# Optimizing an Antibody Fv against a Malassezia Ribosomal Protein/NADH Dehydrogenase Domain

The target is a ribosomal protein/NADH dehydrogenase domain-containing protein from the yeast genus Malassezia; the chain used may be one domain of it. The binder is an antibody Fv, with heavy-chain residues marked H: and light-chain residues marked L:. Target residues carry no prefix. Numbering runs sequentially along each chain shown.

Target sequence: MARGARHAATVRAAIAALQADAPAHHMPALTQLVFHVPHKLDNPRLWDLMRRQLPKVVYANPQVDVQVAPTQPNEATSVRVHFANMPERTIVLGDKPASEILRELRTMGRFAHEQR

The site is mostly hydrophobic, with basic patches. Its helical residues include Val11, Ala14, Ile15, Leu18, Trp47, Met50, Pro55 and Tyr59, together with Arg51 and Arg52. Strand residues Val37, Val66, Val68, Ala69 and Pro70 add further apolar surface, and loops contribute His39, Lys40, Leu41, Asn61, Pro62 and Val64.

No laboratory measurement supports what follows: structures and affinity outcomes alike are computed.

Starting design, VH and VL: VH: QVQLQESGPGLVKPSQTLSLTCTVSGGSDDFGVFFLSWIRQPPGKGLEWIGVILGFRFTVYSPSLKSRVSISWDTSKNQFSLKLSSVTPADTAVYYCARDNDDTPGMTFAYWGQGTMVTVSS VL: QSALTQPPSVSGTPGQSVTISCAGANNGSDDDGPASWYQQLPGTAPKLMIYKEDERPSGIPDRFSGSKSGNTASLTISGLQAEDEADYYCASEGWFFNLVFGTGTKLTVL

Backbone model:
């Protein structure tokens, strides 16, 4: 198999996958994500979340504002999640894989949608 | 294997908005998972970082330019844009786009475009 | 906000070792971002030589080495060669993914 041909197709395949998956990540009540992060991005889970999972949410939800704020010295890395129709929620990253963080977010998004 | 190409007008008049694009090709994980920065270099002077984008809308800008700069990604064309408003002759520079890679992630620029010269003059 | 301080120029002869310093102001307890170094040959885009203080990307010769002590980073080029004549820039990550370049150093190989 030609390895060079796979590299040339990968960007378009990734965009097509985002388009195909967008309905599953649609969260119309979601308004803002605020990432509370350390100065250095040397946390592998944060890197995976921002590089591989966040694009799924942002692509499916053009209305969502994404911001970054510093952690306090003893504060855990977290994502503060804002919805139009319910109080904000916080997801602490801890040892969770990035896919679990995305799943928690989607569960909150489905709950917020159903509350209307 | 990753290639970056800047494009845009070479001449912009004072008070106008400078608008540049960066086209990224190659690589296996390029769908907005890398840090893409704009960097400029006035003739005969040093490098100045302008700002970064990750994903579709996560951006951080240099404090000195924050009020005038915006960086965005057009997913339909896989192009990154720099807009710098209210330009003056002090904004004359070579403009580069640059990005990280999986082996050197973050605010380290493993790949650079060739640069494009923008002159701000009446 | 201000650029990291580098000497304006350094020089050496082929085979010598030279060291370029990069000093920044301490802006707080969390401002020690990793240092990186870039080589810029005349008329070309910069090239990443060192990241994370002392790591070399693939393809960079081991005669290029980096270190950091306190708020001062250093690039050392051992076994100096004529093709090393270039401008060199350090960079350091600041708060919130901000990046600051150094003032630049012209290396002349005599």
């Amino acid at each position: 198999m030609a390895r060079g041909a796979r590299h040339a197709a990968t960007v378009r395949a990734a965009i097509a996958a985002l388009q195909a998956d967008a309905p599953a990540h649609h969260m119309p009540a979601l308004t803002q994500l605020v990432f509370h992060v350390p100065h250095k991005l040397d946390n592998p889970r944060l890197w995976d979340l921002m590089r591989r999972q966040l694009p799924k949410v942002v692509y499916a939800n053009p209305q969502v504002d994404v911001q970054v704020a510093p952690t306090q010295p003893n504060e855990a890395t977290s994502v503060r999640v804002h919805f139009a129709n319910m109080p904000e929620r916080t997801i602490v990253l801890g040892d969770k894989p990035a896919s679990e963080i995305l799943r928690e977010l989607r569960t909150m998004g489905r709950f917020a949608h159903e509350q209307r | 294997q990753v290639q970056l190409q800047e494009s845009g007008p070479g001449l912009v008049k004072p008070s106008q908005t400078l608008s540049l694009t960066c086209t990224v090709s190659g690589g296996s994980d390029d769908f907005g998972v890398f840090f893409l920065s704009w960097i400029r270099q006035p003739p005969g002077k040093g490098l100045e970082w302008i700002g970064v984008i990750l994903g579709f809308r996560f951006t951080v800008y240099s404090p000195s330019l924050k009020s005038r700069v915006s960086i965005s990604w057009d997913t339909s064309k896989n192009q990154f844009s720099l807009k710098l408003s209210s330009v003056t002759p002090a904004d004359t520079a070579v403009y580069y786009c640059a990005r990280d890679n999986d082996d050197t992630p973050g605010m380290t620029f493993a790949y650079w475009g060739q640069g494009t010269m923008v002159t701000v003059s009446s | 906000q201000s650029a990291l301080t580098q000497p304006p120029s350094v020089s050496g002869t082929p085979g010598q070792s030279v060291t370029i310093s990069c000093a920044g102001a301490n802006n707080g307890s969390d401002d020690d971002g990793p240092a990186s170094w870039y080589q810029q040959l005349p008329g070309t885009a910069p090239k990443l030589m060192i990241y994370k203080e002392d790591e070399r990307p693939s393809g960079i010769p081991d005669r290029f080495s980096g270190s950091k002590s306190g708020n001062t980073a250093s690039l050392t080029i051992s076994g100096l060669q004529a093709e090393d004549e270039a401008d060199y820039y350090c960079a350091s990550e600041g708060w919130f993914f901000n990046l600051v370049f150094g003032t630049g150093t012209k290396l002349t190989v005599l």

In the starting model, H:Phe31 and H:Phe56 cover Leu18, while H:Asp100 and H:Asp102 form salt bridges with Arg51. The side chain of H:Arg57 hydrogen-bonds to the backbone of Asn61 and Val64. L:Trp95, L:Phe96 and L:Phe97 cover the strand surface and nearby loops. Each variant below carries several swaps and is compared with the template, the best design so far.

## H:S28P, H:G106R and L:D30I

H:Ser28 in CDR-H1 grazes His7 and Thr10, and H:Gly106 in CDR-H3 lightly meets Trp47. L:Asp30 in CDR-L1 has no steady target contact.

Predicted affinity is essentially unchanged, and the template stays. The pose shifts. H:Arg106 lies against Leu41 and Trp47, and its side chain hydrogen-bonds to the backbone of Leu41, but H:Asp102 loses its salt bridge with Arg51. That lost charge pairing plausibly offsets the new contacts. Neither H:Pro28 nor L:Ile30 engages the target steadily.

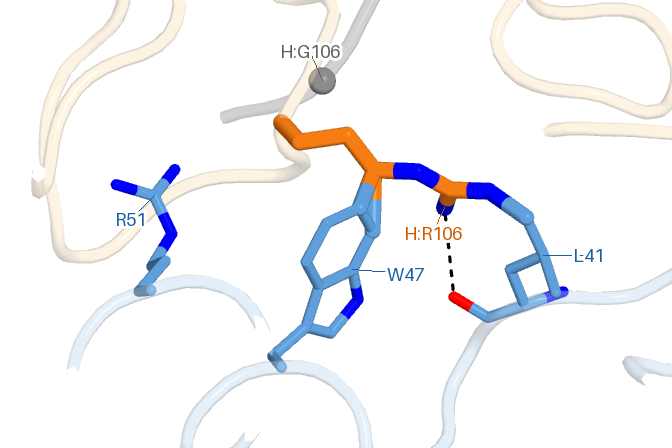
Close-up of H:G106R with target residues Leu41, Trp47 and Arg51; the old side chain is gray, the new one orange and the target blue. These views use one predicted model apiece and draw its polar contacts as dashes; the text goes by what most predictions agree on, which may be fewer bonds.

## H:D29G, H:L54F and H:F58V

H:Asp29 in CDR-H1 brushes Thr10. In CDR-H2, H:Leu54 rests on Met50, and H:Phe58 covers Met50 and Val68.

The variant shows a predicted gain in affinity and becomes the new template, carrying all three swaps forward. H:Gly29 forms a backbone-to-backbone hydrogen bond with Ala9, H:Phe54 keeps Met50, and H:Val58 moves to Val66. Elsewhere, H:Phe31 reaches Val11, H:Val33 reaches Arg52 and L:Phe97 reaches Met50, although the H:Asp102 salt bridge disappears. The added contacts may outweigh that loss, but the swaps cannot be credited separately.

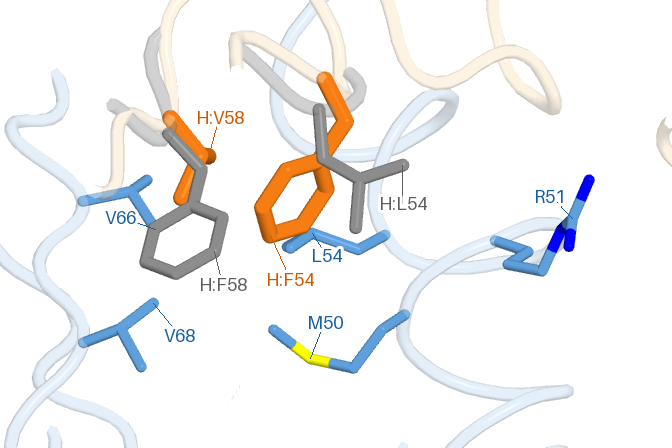
Close-up of H:F58V and H:L54F with target residues Met50, Arg51, Leu54, Val66 and Val68.

## H:R57D, H:P105L and L:E93I

The side chain of H:Arg57 in CDR-H2 hydrogen-bonds to the backbone of Val58, Asn61 and Val64, and also lies against Val58 and Pro62. H:Pro105 in CDR-H3 grazes Trp47, and L:Glu93 in CDR-L3 contacts Leu41.

Predicted affinity decreases, so the template is retained. H:Asp57 merely skims Val58, H:Leu105 turns to Asp42, and L:Ile93 meets Leu41 and Trp47. The pose shifts, carrying H:Phe56 from Pro55 toward Val11, Ala14 and Ile15. The shorter, acidic aspartate makes none of arginine's hydrogen bonds, which probably contributes to the loss.

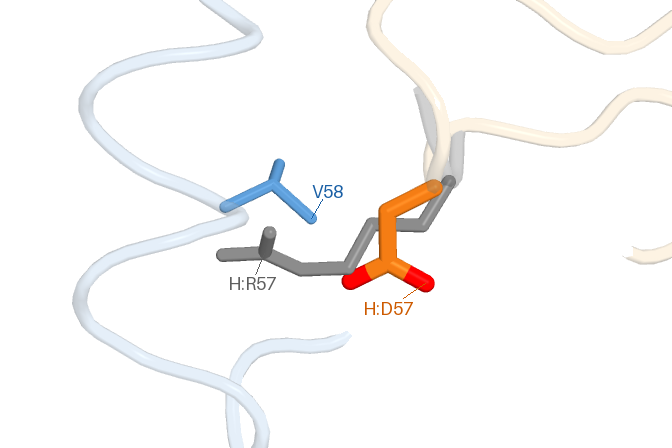
Close-up of H:R57D with target residue Val58, the old binder laid onto the new pose.

## H:F56L, H:D102P and L:G94L

H:Phe56 in CDR-H2 covers Leu18, Pro55 and Tyr59. H:Asp102 in CDR-H3 lightly meets Arg51 and Arg52, while the backbone of L:Gly94 in CDR-L3 hydrogen-bonds to His39.

There is no real change in predicted affinity, and none of the swaps is kept. H:Leu56 sits on Val58 and Tyr59, H:Pro102 still grazes Arg51, and L:Leu94 brushes His39 without the hydrogen bond. Leucine preserves hydrophobic character at H:56, which may explain why the change is tolerated.

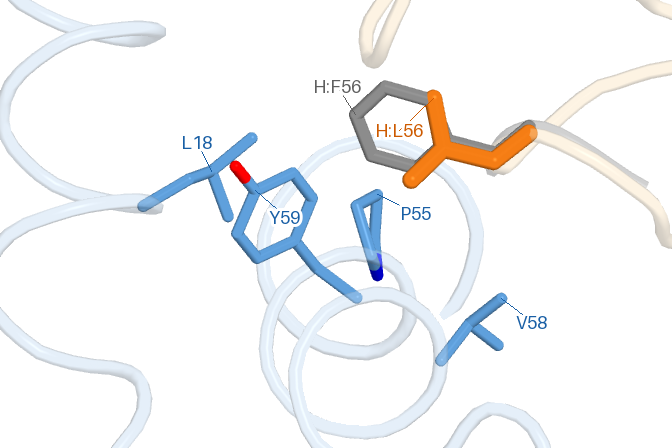
Close-up of H:F56L with target residues Leu18, Pro55, Val58 and Tyr59.

## H:D30H, H:F56S and L:S58T

H:Asp30 in CDR-H1 and L:Ser58 in CDR-L2 lack steady target contacts. H:Phe56 again covers Leu18, Pro55 and Tyr59.

Predicted affinity falls sharply, and the template stands. H:Ser56 only skims Val58, H:His30 grazes Ala14 and Leu18, and L:Thr58 remains uninvolved. As the pose shifts, H:Val33 loses its backbone hydrogen bond to Arg51 and H:Arg57 loses its bond to Asn61. Small, polar serine is a poor substitute for phenylalanine on an apolar surface, a likely contributor, though H:D30H may matter too.

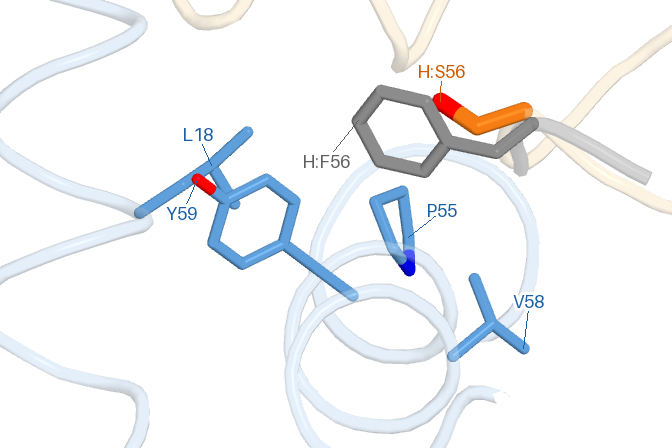
Close-up of H:F56S with target residues Leu18, Pro55, Val58 and Tyr59.

## H:F31Q, H:V33Q and H:R57I

In CDR-H1, H:Phe31 lies on Val11 and Ile15, while H:Val33 contacts Arg51 and Arg52 and makes a backbone hydrogen bond to Arg51. H:Arg57 holds the backbone of Val58, Asn61 and Val64 and contacts Val58 and Pro62.

The result is a large predicted loss, leaving the template in place. H:Gln31 has no steady contact. H:Gln33 gains a side-chain hydrogen bond to Arg52 but loses the backbone bond to Arg51, and H:Ile57 meets Val58 and Tyr59 without hydrogen bonds. The pose also shifts. Replacing an aromatic with a polar side chain and removing arginine's hydrogen bonds probably both hurt, in unknown proportion.

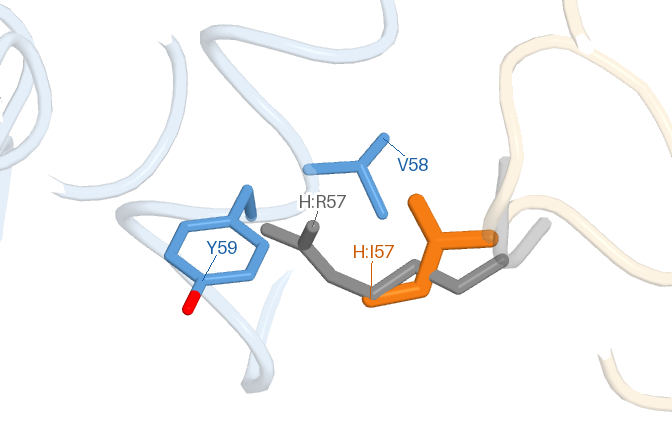
Close-up of H:R57I with target residues Val58 and Tyr59, the old binder laid onto the new pose.

## H:V33I, H:G106D and L:Y51F

H:Val33 contacts Arg51 and Arg52 and makes its backbone hydrogen bond to Arg51. H:Gly106 grazes Trp47 and Arg51, and the framework residue L:Tyr51 has no steady target contact.

Predicted affinity drops by a large margin, and no swap is adopted. H:Ile33 turns to Pro55 and loses the Arg51 hydrogen bond. H:Asp106 just brushes Trp47, L:Phe51 stays uninvolved, and L:Glu93 and L:Phe97 lose Leu41 and Val37 respectively. The missing hydrogen bond may contribute, but the contacts do not fully explain so large a fall.

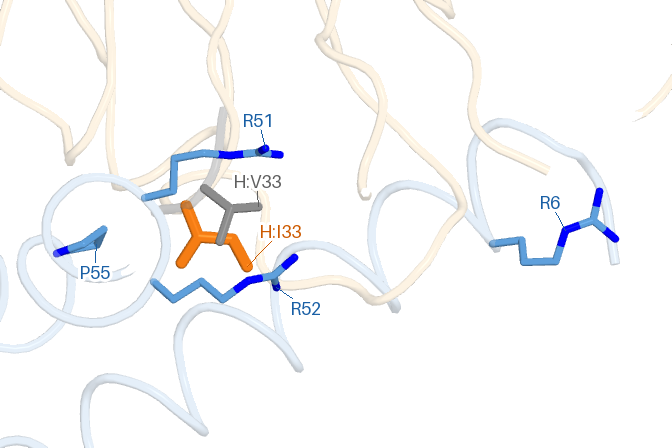
Close-up of H:V33I with target residues Arg6, Arg51, Arg52 and Pro55.

## H:V33G, L:D32V and L:G33Y

H:Val33 has the same Arg51 and Arg52 contacts as before. In CDR-L1, L:Asp32 grazes His39 and Lys40, while L:Gly33 has no steady contact.

Predicted affinity increases, and this variant becomes the template with all three swaps. H:Gly33 keeps the backbone hydrogen bond to Arg51 while giving up side-chain contact. L:Tyr33 rests on Lys40, whereas L:Val32 has no steady contact. H:Asp30 now forms a salt bridge with Arg52, an attraction between opposite charges that may support the gain; the separate contributions remain unresolved.

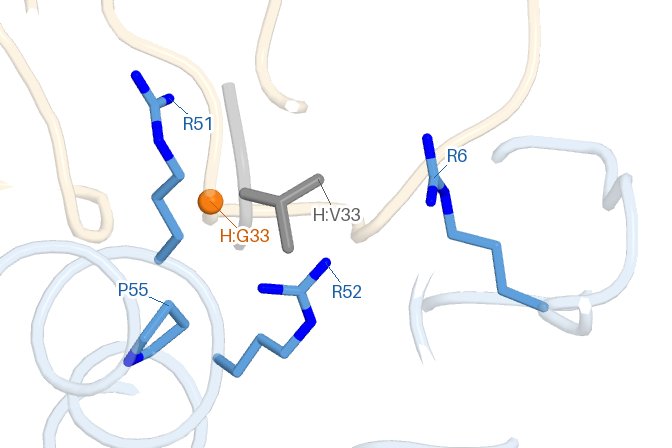
Close-up of H:V33G with target residues Arg6, Arg51, Arg52 and Pro55.

## H:G29D, H:D30S and H:R57L

H:Gly29 brushes Arg6, H:Asp30 forms the salt bridge with Arg52, and H:Arg57 keeps its hydrogen bonds to the backbone of Val58, Asn61 and Val64.

A steep predicted loss follows, so the template is unchanged. H:Asp29 finds no steady contact, H:Ser30 only grazes Arg52, and H:Leu57 retains Val58 alone. H:Phe56 also loses Val58. Neutral serine cannot replace the salt bridge, nor can leucine's side chain replace arginine's hydrogen bonds; together these losses plausibly account for much of the fall.

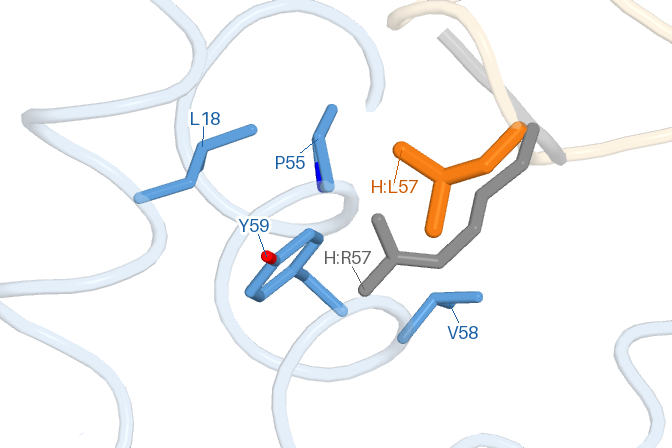
Close-up of H:R57L with target residues Leu18, Pro55, Val58 and Tyr59, the old binder laid onto the new pose.

## H:M107Y, L:G94S and L:F96L

H:Met107 in CDR-H3 grazes Trp47, and L:Gly94 brushes His39. L:Phe96 in CDR-L3 covers Val37, Val68, Ala69 and Pro70.

Predicted affinity holds level, and the template is kept. H:Tyr107 has no steady contact, L:Ser94 still brushes His39, and L:Leu96 retains Ala69 and Pro70. H:Asp102 gains a backbone hydrogen bond to Arg51, while H:Phe56 loses Val58. Such gains and losses may roughly cancel.

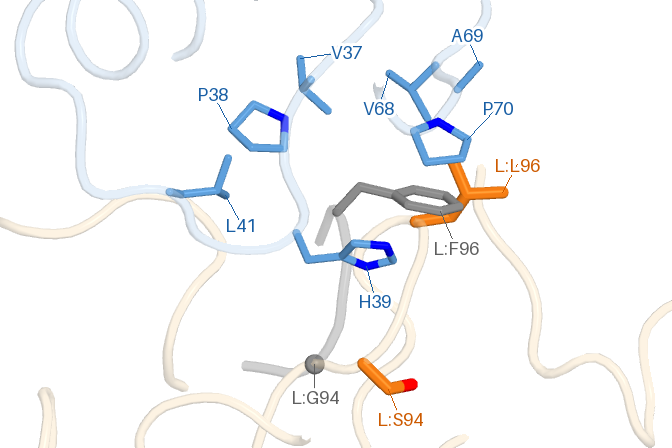
Close-up of L:F96L and L:G94S with target residues Val37, Pro38, His39, Leu41, Val68, Ala69 and Pro70.

## H:G55A, H:V60E and L:F96M

H:Gly55 in CDR-H2 grazes Pro55 and Val58, and H:Val60 has no steady contact. L:Phe96 covers Val37, Val68, Ala69 and Pro70.

Predicted affinity rises, and the three swaps enter the new template. H:Ala55 rests on Leu54 and Pro55, H:Glu60 skims Val68, and L:Met96 keeps Val68, Ala69 and Pro70. H:Pro105 also reaches Pro44, and H:Met107 settles on Trp47. Extra apolar contact is a reasonable explanation, but no single swap can claim the gain.

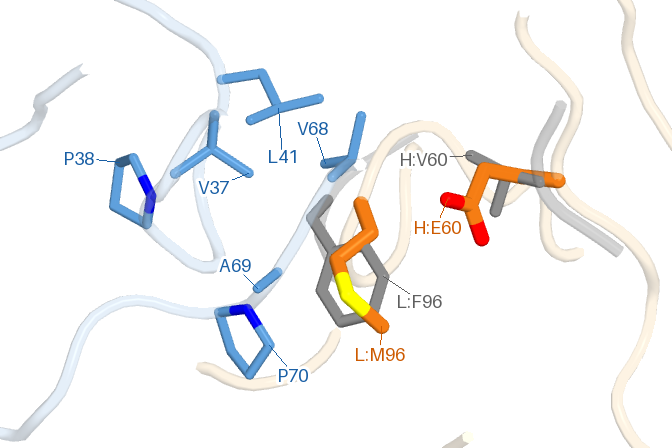
Close-up of L:F96M and H:V60E with target residues Val37, Pro38, Leu41, Val68, Ala69 and Pro70.

## H:G27S, H:P105A and L:Y33F

H:Gly27 in CDR-H1 has no steady contact. H:Pro105 lies against Pro44 and Trp47, and L:Tyr33 rests on Lys40.

The prediction barely moves, and the template remains. H:Ser27 is still uninvolved, H:Ala105 keeps Trp47 but not Pro44, and L:Phe33 keeps Lys40. The aromatic ring, rather than tyrosine's hydroxyl, may be what matters at L:33.

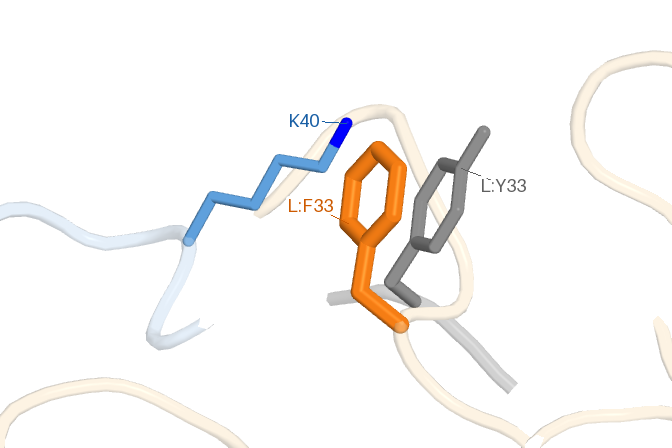
Close-up of L:Y33F with target residue Lys40.

## H:F31L, H:N101Q and L:D30R

H:Phe31 covers Val11, Ala14, Ile15 and Leu18. H:Asn101 in CDR-H3 grazes Arg51, and L:Asp30 grazes His39.

Predicted affinity is again about equal, so nothing is carried forward. H:Leu31 keeps Ala14, Ile15 and Leu18, and L:Arg30 has no steady contact. H:Gln101 gains a backbone hydrogen bond to Arg51 as H:Gly33 loses its own. Leucine's hydrophobic side chain plausibly preserves most of the phenylalanine's role.

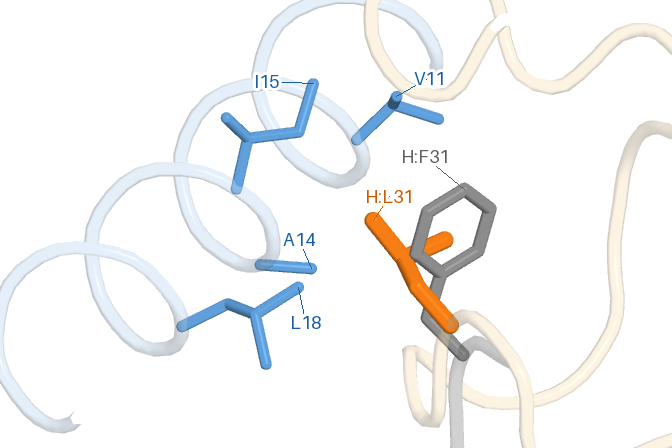
Close-up of H:F31L with target residues Val11, Ala14, Ile15 and Leu18.

## H:G33D, H:T104Q and H:P105A

H:Gly33 and H:Thr104 each make a backbone hydrogen bond to Arg51. H:Pro105 lies against Pro44 and Trp47.

Predicted affinity declines, and the template is retained. H:Asp33 keeps its backbone bond and adds a salt bridge with Arg52. H:Gln104, however, only grazes Pro44 and Trp47, H:Ala105 loses steady contact, and H:Gly106 loses its backbone bond to Arg51. The new charge pair apparently does not compensate for the weakened CDR-H3 contacts.

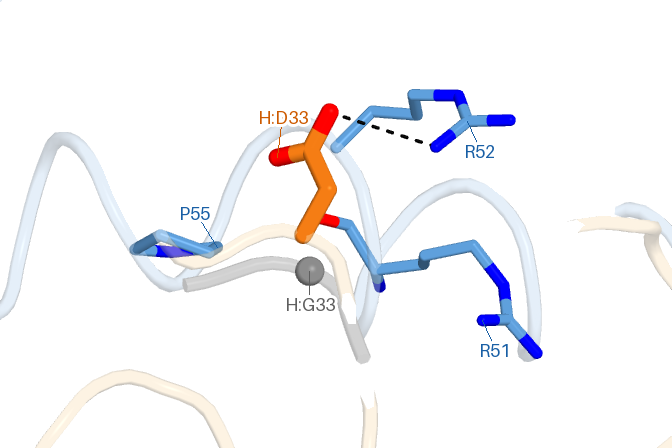
Close-up of H:G33D with target residues Arg51, Arg52 and Pro55.

## H:G106M, L:D30Y and L:D31T

H:Gly106 makes a backbone hydrogen bond to Arg51. In CDR-L1, L:Asp30 grazes His39 and L:Asp31 hydrogen-bonds to it.

This brings a predicted loss, and the swaps are dropped. H:Met106 covers Leu41, Leu46, Trp47 and Met50 but loses the Arg51 bond. L:Tyr30 rests on His39, while L:Thr31 has no steady contact. H:Phe35 also leaves Trp47 and Arg51. Methionine's added apolar contact seems not to repay the lost polar and aromatic contacts.

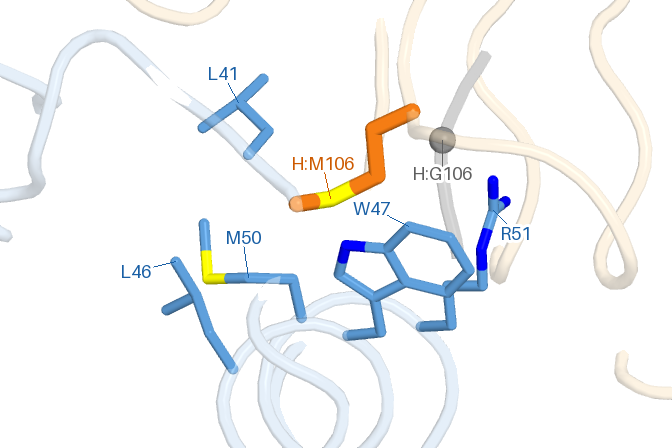
Close-up of H:G106M with target residues Leu41, Leu46, Trp47, Met50 and Arg51.

## H:F31T, H:R57F and H:N101D

H:Phe31 covers Val11, Ala14, Ile15 and Leu18. H:Arg57 hydrogen-bonds to the backbone of Val58, Asn61 and Val64, and H:Asn101 grazes Arg51.

Predicted affinity falls heavily, and the template survives. H:Thr31 retains only Val11, H:Phe57 retains only Val58, and H:Asp101 still grazes Arg51. H:Thr104 and H:Gly106 lose their backbone bonds to Arg51. Phenylalanine's side chain cannot make arginine's hydrogen bonds, and threonine offers less apolar surface than phenylalanine; both probably contribute.

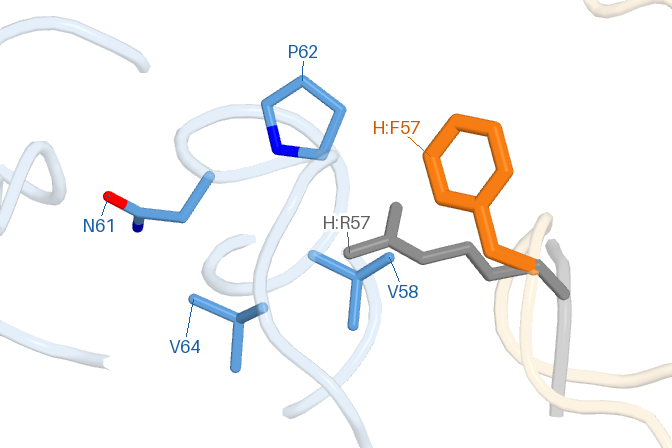
Close-up of H:R57F with target residues Val58, Asn61, Pro62 and Val64.

## The final design

The best design is the template formed with H:G55A, H:V60E and L:F96M. It also carries H:D29G, H:L54F, H:F58V, H:V33G, L:D32V and L:G33Y, and shows a large predicted gain over the starting design.

Final design, VH and VL: VH: QVQLQESGPGLVKPSQTLSLTCTVSGGSGDFGGFFLSWIRQPPGKGLEWIGVIFAFRVTEYSPSLKSRVSISWDTSKNQFSLKLSSVTPADTAVYYCARDNDDTPGMTFAYWGQGTMVTVSS VL: QSALTQPPSVSGTPGQSVTISCAGANNGSDDVYPASWYQQLPGTAPKLMIYKEDERPSGIPDRFSGSKSGNTASLTISGLQAEDEADYYCASEGWMFNLVFGTGTKLTVL

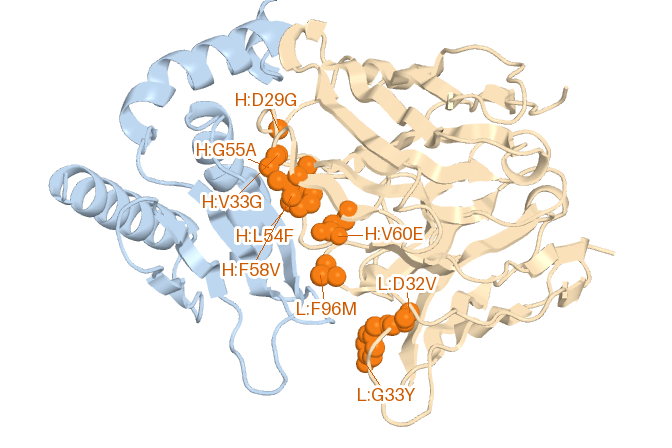
The whole final complex, with the target pale blue, the binder pale orange and the side chains that differ from the start shown as orange spheres.

## What this target wants from a binder

The predictions favor arginine at H:57, where its side chain hydrogen-bonds to the backbone of Val58, Asn61 and Val64. Aspartate, isoleucine, leucine and phenylalanine all accompany losses there, though always alongside other swaps.

Large hydrophobic side chains suit H:31 and H:56, which cover the apolar surface around Leu18. Leucine is tolerated at both; glutamine or threonine at H:31 and serine at H:56 appear in variants with large losses. On the light chain, L:96 accepts phenylalanine, leucine or methionine against Ala69 and Pro70, and an aromatic residue at L:33 suits Lys40.

Around Arg51 and Arg52, the models favor acidic side chains at H:30 and H:100, together with backbone hydrogen bonds from H:33, H:104 and H:106. Glycine is the best-supported choice at H:33: glutamine, isoleucine and aspartate all accompany losses, even though aspartate adds a salt bridge. At H:106, glycine is also the safer choice. Arginine is neutral in the starting design, whereas aspartate and methionine occur in poorer variants.

The main things to avoid are losing the hydrogen bonds of H:Arg57, putting small or polar residues on the Leu18 surface, and adding bulk or charge near Arg51 at the expense of existing contacts. Because swaps are grouped, these remain predicted preferences, not isolated effects.